The target is a nucleotidyltransferase domain-containing protein from Fretibacterium.

Target sequence: MKAQVLEQDAEHTLQEAFKRLPFLEPVVKDTLEAFVRRLREVEGENLLRVVLFGSMARGDSDEESDTDVFVLLREGELSEKRELIVNLAYDASYGAERYVLLSPFVETESDLKRLVKGFPRWNLEPVFEEIREDGIPLFEQGIFIKERI

Starting minibinder sequence: RLNKREFLIHFFSKRIKRYIRFLIKKFPDNPSIIEKLKTFLKVDFEKFDKFEFKNVFRKFFLFFSKRAKNDSDLKSILILFYLQFLKFFKSI

In silico complex, binder last:
């Protein structure tokens, strides 16, 4: 029951996110959709969450605003994964005639577990605070996602 | 437009500025500290070389660590910020 509900939530998450974001320009939505699709292709089951946050999620963006996106992976060497995800964001950002700059913040579940254990006040980190306050999930899978960020 | 190194620096500069904005909120009644932080917000980190990153951030962390001695939340944020800086610094 719970596994089926989580899978259904993941399948509907992008559509539900865009319903909550009527102020988002179509080109931004298209860029996010393409980025999420590419992330799923490259990382598969290793991709746990993609979360829009920042001014685009709040609706107070301007022409110079980046599109802030949190990407959570299950595992991997973080510097290698950051380089990979930054490259995917770079490709998506410059893929259209109108430039949509994606700003990826990348973490792994394994590194977050170490951070949480080593720094009890990790939740004061500004990016994680913004994600908690303003974040709109674009993609989710896996059980851990519900218990942490 | 941006090469991939410049793209990486751009993303890190945004994270720096988020930390700075958080720090400004922690010192609402200290205009001297707020002015230093506002100056830091105006820095164009995309033009920094590796030596400039090292020197500027060494001075920044030294200044704020002295002022965080009795504030455990501020200490924690500064440690988190410093760890993110180190990861970035290794990547450039």
């Amino acid at each position: 029951m719970k596994a089926q509900v989580l899978e259904q939530d993941a399948e509907h998450t992008l559509q539900e996110a865009f319903k909550r974001l009527p102020f988002l320009e179509p080109v931004v939505k298209d860029t996010l959709e393409a980025f999420v699709r590419r992330l799923r292709e490259v990382e598969g089951e290793n991709l746990l969450r993609v979360v829009l946050f920042g001014s685009m999620a709040r609706g107070d963006s301007d022409e110079e605003s980046d599109t802030d996106v949190f990407v959570l992976l299950r595992e991997g060497e973080l510097s290698e994964k950051r380089e990979l995800i930054v490259n995917l964001a770079y490709d998506a950002s410059y893929g259209a005639e109108r430039y949509v700059l994606l700003s990826p913040f990348v973490e792994t579940e394994s590194d977050l577990k170490r951070l949480v254990k080593g720094f009890p006040r990790w939740n004061l980190e500004p990016v994680f605070e913004e994600i908690r306050e303003d974040g709109i999930p674009l993609f989710e899978q896996g059980i851990f996602i519900k218990e942490r960020i | 437009r941006l090469n991939k190194r410049e793209f990486l620096i751009h993303f890190f500069s945004k994270r720096i500025k988020r930390y700075i904005r958080f720090l400004i909120k922690k010192f609402p009644d200290n205009p001297s500290i707020i002015e230093k932080l506002k100056t830091f917000l105006k820095v164009d980190f995309e033009k920094f070389d590796k030596f400039e990153f090292k020197n500027v951030f060494r001075k920044f962390f030294l200044f704020f660590s002295k002022r965080a001695k009795n504030d455990s939340d501020l200490k924690s944020i500064l440690i988190l910020f410093y760890l993110q800086f180190l990861k970035f610094f290794k990547s450039i």

Every structure and binding outcome below is computed, not measured.

## Round 1: position 11

The mutation is F to L at position 11, in binder helix 1, where the ring rests against target V86, L102, S103 and P104. Computed against the starting design, it is positive for binding and is carried forward. Leucine keeps all of these contacts except L102, so a smaller hydrophobic side chain may simply fit this patch more comfortably.

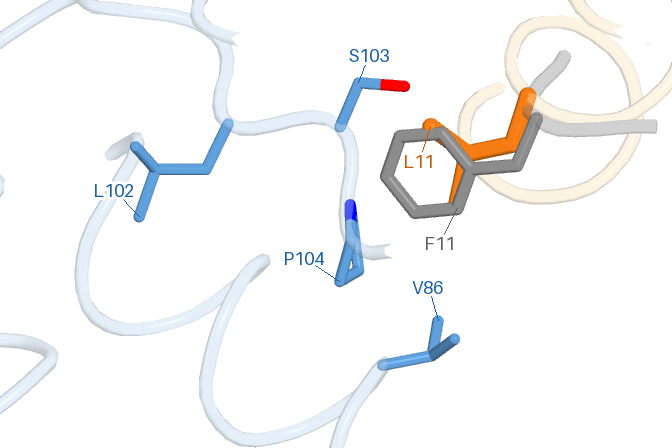
F to L at position 11, with the old side chain in gray, the new one in orange and target V86, L102, S103 and P104 in blue. The close-ups each come from a single predicted structure, whose polar contacts are dashed; some don't hold up in repeat predictions, and the text doesn't count them.

## Round 2: position 72

S to G at position 72 removes a helix 4 hydroxyl that hydrogen-bonds to target R121. With the binder modified this way, predicted affinity holds steady, and serine stays. Glycine makes no lasting contact with the target, which suggests that the hydrogen bond contributes little.

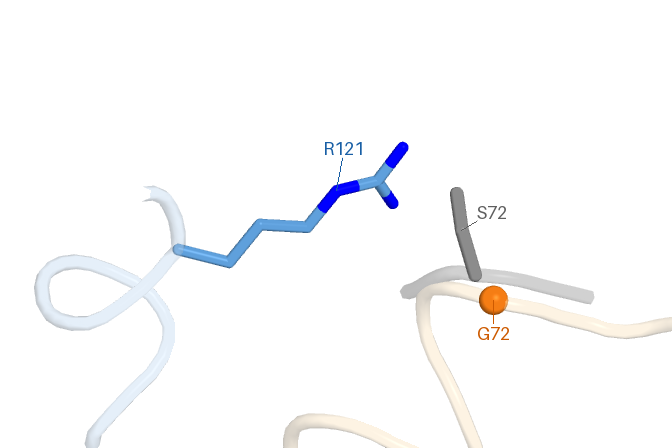
S to G at position 72, beside target R121.

## Round 3: position 11

L to S at position 11 replaces the leucine lying against target V86, S103 and P104. In this variant, modelled binding is weaker than in the running best, so leucine stays. Serine only grazes target residues 102 to 105 and loses V86. It is probably too small and polar to fill the patch.

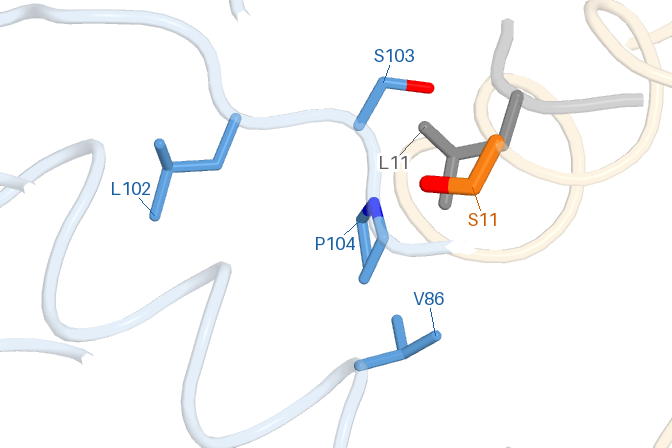
L to S at position 11, with target V86, L102, S103 and P104.

## Round 4: position 2

L to A at position 2 trims a residue in the binder's N-terminal loop whose backbone hydrogen-bonds to target Y90 and Y94. So here's the deal: the variant is predicted to bind worse, and it is dropped. Alanine keeps only the bond to Y90. A larger side chain may help hold the backbone where it can reach both tyrosines.

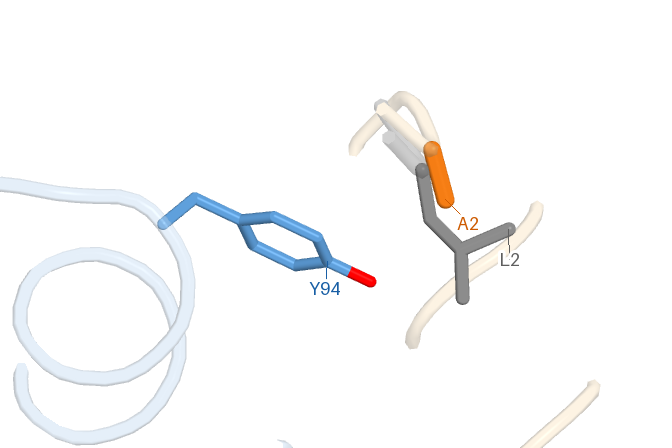
L to A at position 2, near target Y94.

## Round 5: position 10

H to R at position 10 changes a helix 1 residue that touches and hydrogen-bonds to target D66. The variant is expected to bind about as well, so histidine stays. Arginine forms a salt bridge with D66 and leans on target L101, apparently trading one polar interaction for another of similar value.

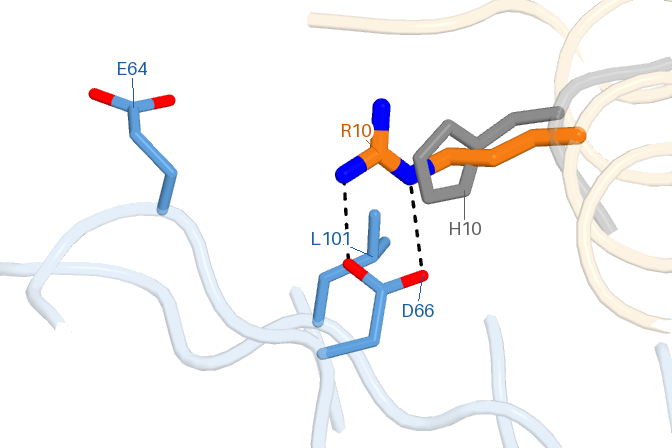
H to R at position 10, with target E64, D66 and L101.

## Round 6: position 15

R to M at position 15 replaces a helix 1 arginine that lies against target F105 and forms a salt bridge with target E125. Relative to the running best, it is predicted to be highly beneficial for binding, and it is carried forward alongside binder L11.

Methionine has no persistent target contact, so its own interactions don't explain the gain. Arginine may cost more to bury than its salt bridge repays, and in the starting design it also sits near the positive target R82. Elsewhere, binder R1, K14 and R18 pick up target Y99, S103 and P126, respectively.

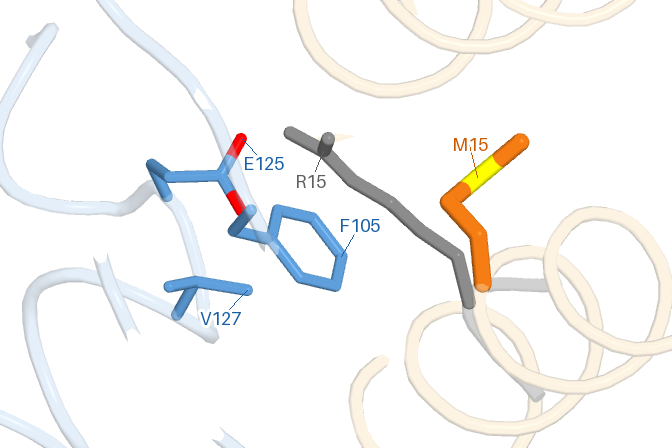
R to M at position 15, with target F105, E125 and V127.

## Round 7: position 7

F to A at position 7 removes a helix 1 ring seated on target V86 and Y90. Computed against the running best, it is strongly negative for binding and is discarded. Alanine reaches only V86, the binder shifts on the target, and its N-terminal loop loses contacts with target Y90, Y94 and Y99. The ring likely anchors this end of the interface.

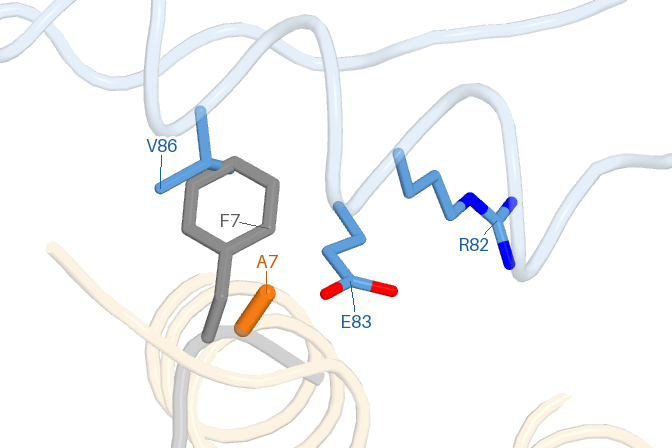
F to A at position 7, with the old binder laid onto the new pose near target R82, E83 and V86.

## Round 8: position 77

I to R at position 77 changes a helix 4 residue in contact with target L124. With this mutation, predicted affinity falls sharply, and isoleucine stays. Arginine still touches L124 and adds hydrogen bonds to the target backbone at N123 and L124, but binder H10, R18 and Y19 each lose packing. Accommodating a long, charged side chain here may disturb how helix 1 sits.

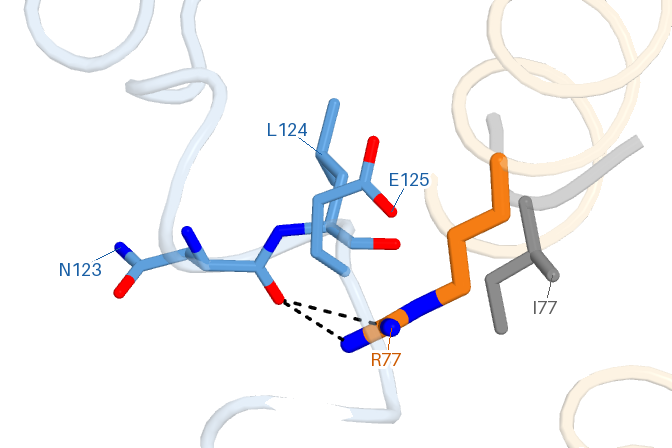
I to R at position 77, with the old binder laid onto the new pose near target N123, L124 and E125.

## Round 9: position 91

S to M at position 91 enlarges a residue near the end of helix 4 that has no stable target contact. Modelled binding is about as strong as in the running best, which is unchanged. Methionine reaches target R82 and V86, but this extra packing seems to add little.

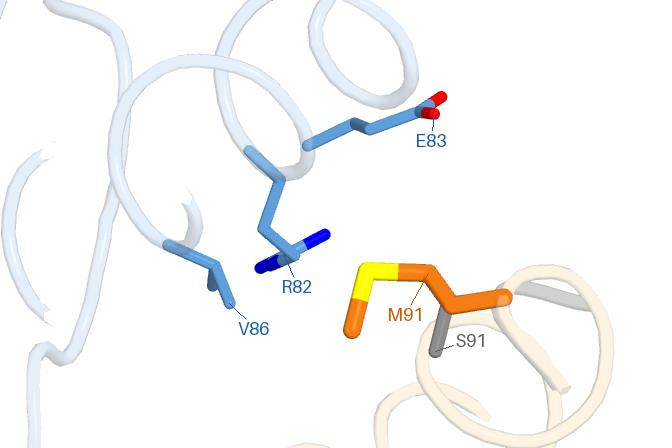
S to M at position 91, with target R82, E83 and V86.

## Round 10: position 22

F to Y at position 22 adds a hydroxyl to a helix 1 ring nestled against target L124, P126 and E129. Here's the deal with this one: it is predicted to bind far worse, so phenylalanine stays. Tyrosine keeps only P126, and binder D73 loses both its salt bridge to target R121 and its contact with L124. There is probably no comfortable place for the polar tip.

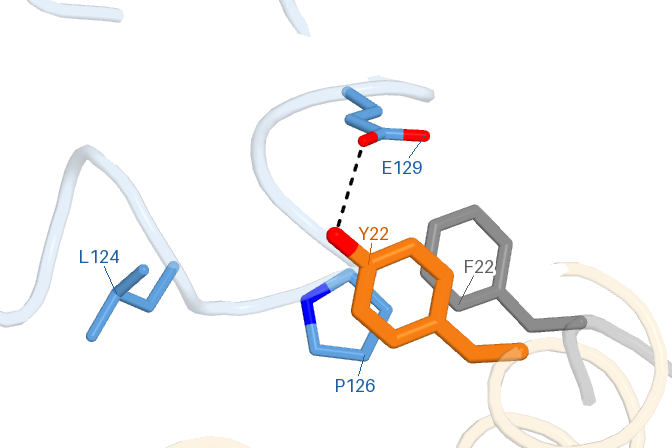
F to Y at position 22, with target L124, P126 and E129.

## Round 11: position 19

Y to R at position 19 replaces a helix 1 tyrosine that hydrogen-bonds to target E125 and lies across both E125 and P126. The variant is expected to bind much worse and is not kept. Arginine forms a salt bridge with E125 but loses the packing on both residues. Pairing the charges appears to be a poor substitute for covering this target surface with a ring.

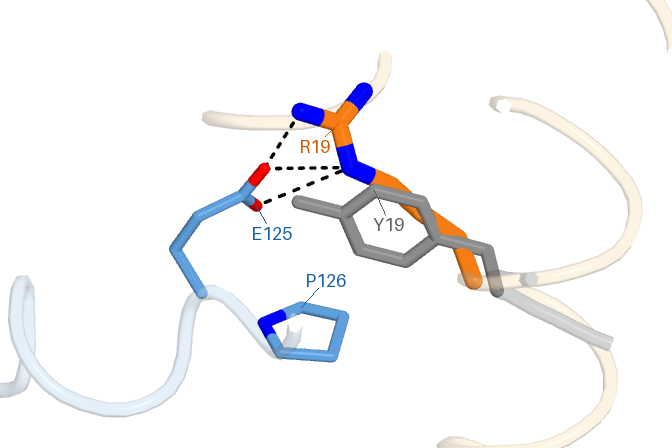
Y to R at position 19, with target E125 and P126.

## Round 12: position 2

L to Y at position 2 changes the loop residue whose backbone bonds to target Y90 and Y94. Relative to the running best, it is predicted to be neutral for binding, and leucine stays. Tyrosine preserves both bonds and also touches target L101. Taken with the alanine result, this suggests that backbone placement matters more than which large side chain supports it.

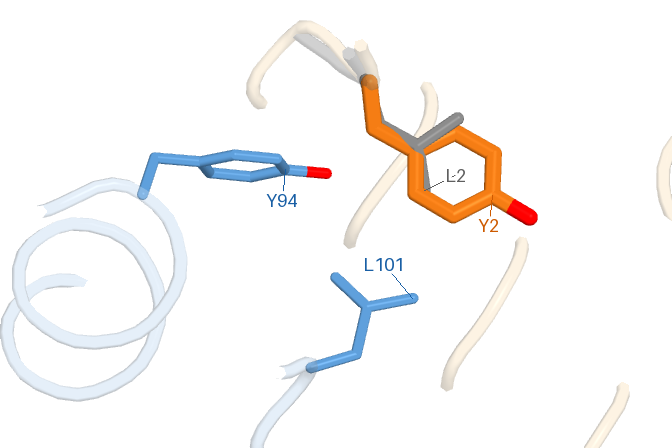
L to Y at position 2, with target Y94 and L101.

## Round 13: position 7

F to H at position 7 swaps the ring on target V86 and Y90 for a smaller, more polar one. Computed against the running best, it is strongly negative for binding, so phenylalanine stays. Histidine touches target V86 and L101 and hydrogen-bonds to the backbone of L102, but it loses Y90, and binder L2 loses both backbone bonds. As with alanine, the loop's contacts seem to depend on a large hydrophobic ring here.

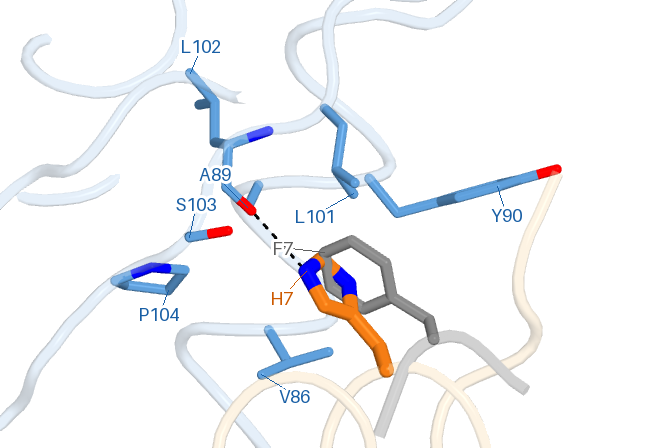
F to H at position 7, with target residues including V86, Y90, L101 and L102.

## Round 14: position 77

I to M at position 77 replaces the branched side chain on target L124 with an unbranched one. Predicted affinity holds steady, and the running best keeps isoleucine. Methionine maintains the L124 contact. Given the arginine result, the site probably accepts different shapes as long as they are hydrophobic.

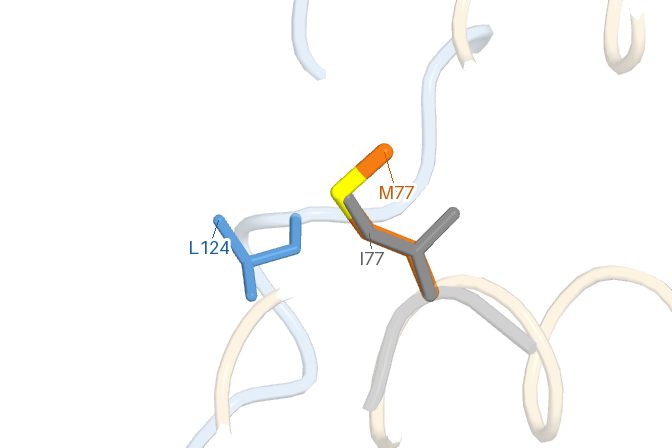
I to M at position 77, beside target L124.

## Round 15: position 3

N to H at position 3 alters a binder loop residue that only brushes target Y90. In this variant, modelled binding is weaker than in the running best, and asparagine stays. Histidine makes the same glancing contact, so the contacts offer no clear explanation.

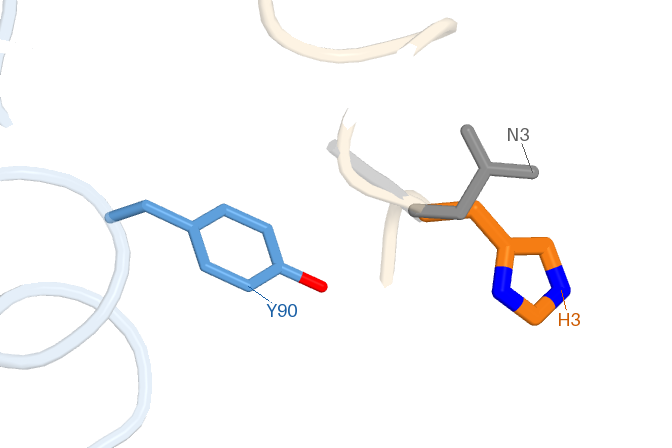
N to H at position 3, near target Y90.

## Round 16: position 1

R to H at position 1 changes the binder's first residue, which rests on target Y94 and Y99. So here's the deal: predicted binding is about the same, and arginine stays. Histidine holds Y94 and lets go of Y99, suggesting that the latter contact is dispensable.

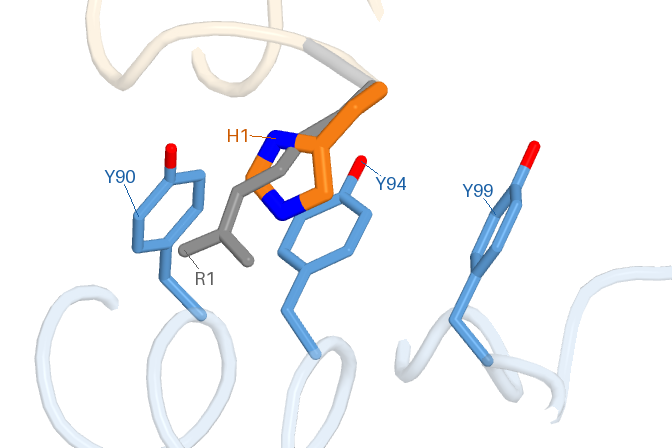
R to H at position 1, with target Y90, Y94 and Y99.

## Round 17: position 76

S to P at position 76 changes a helix 4 residue that sits against target F119 and R121. The variant is expected to bind far worse and is dropped. Proline keeps F119 and trades R121 for target L124. It lacks the backbone NH used in helical hydrogen bonding, so distortion of helix 4 is a plausible cause.

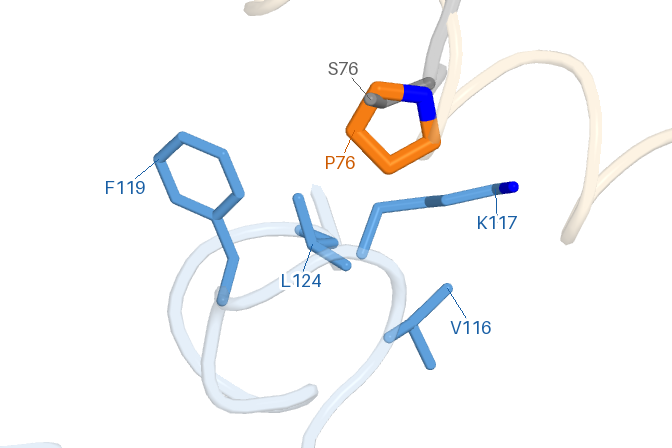
S to P at position 76, with the old binder laid onto the new pose near target V116, K117, F119 and L124.

## Round 18: position 14

K to E at position 14 reverses the charge of a helix 1 residue that forms salt bridges with target D66 and D68 and touches target S103. Relative to the running best, it is predicted to be neutral for binding, and lysine stays. Glutamate loses both bridges and puts its negative charge near D66, so the contacts don't explain the tolerance. Perhaps water screens these charges.

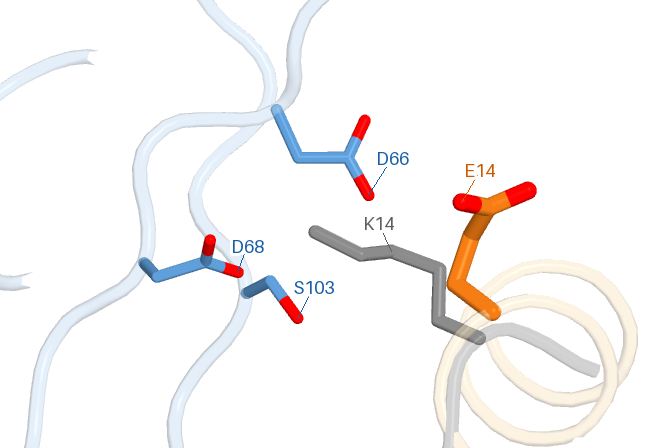
K to E at position 14, with target D66, D68 and S103.

## The final design and what the predictions favor

The overall best comes from round 6 and combines F to L at position 11 with R to M at position 15. It is predicted to bind far better than the starting design, with a confidently modelled interface.

Final sequence: RLNKREFLIHLFSKMIKRYIRFLIKKFPDNPSIIEKLKTFLKVDFEKFDKFEFKNVFRKFFLFFSKRAKNDSDLKSILILFYLQFLKFFKSI

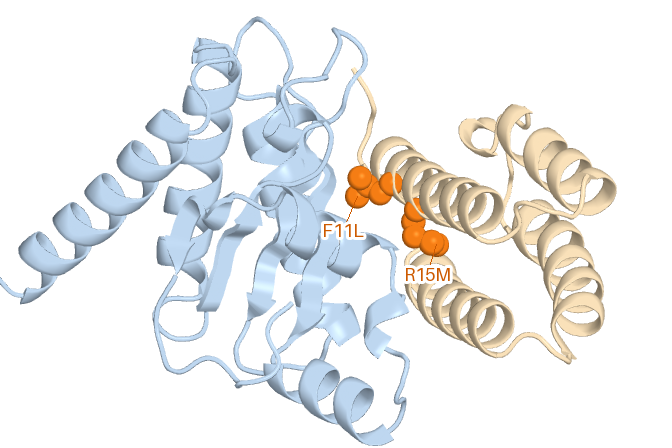
The whole final complex, with the target in pale blue, the binder in pale orange and the side chains that differ from the start as orange spheres.

The predictions favor well-fitted hydrophobic packing along binder helix 1. Around target V86, that means phenylalanine at position 7, reaching target Y90, and a medium-sized hydrophobe such as leucine at position 11. Around target L124 to P126, it means tyrosine at position 19 and phenylalanine at position 22. Position 15 does much better with uncharged methionine than with arginine, even at the cost of a salt bridge.

On either side, the models favor a large residue at binder position 2, with its backbone bonded to target Y90 and Y94, and isoleucine or methionine at position 77, against target L124. Binder positions 1, 10, 14, 72 and 91 each tolerate the one substitution tried.

The predictions argue against alanine at position 2 or 7, histidine at 3 or 7, serine at 11, tyrosine at 22, proline at 76, and arginine at 15, 19 or 77. On this surface, a new hydrogen bond or salt bridge is not expected to make up for lost aromatic packing.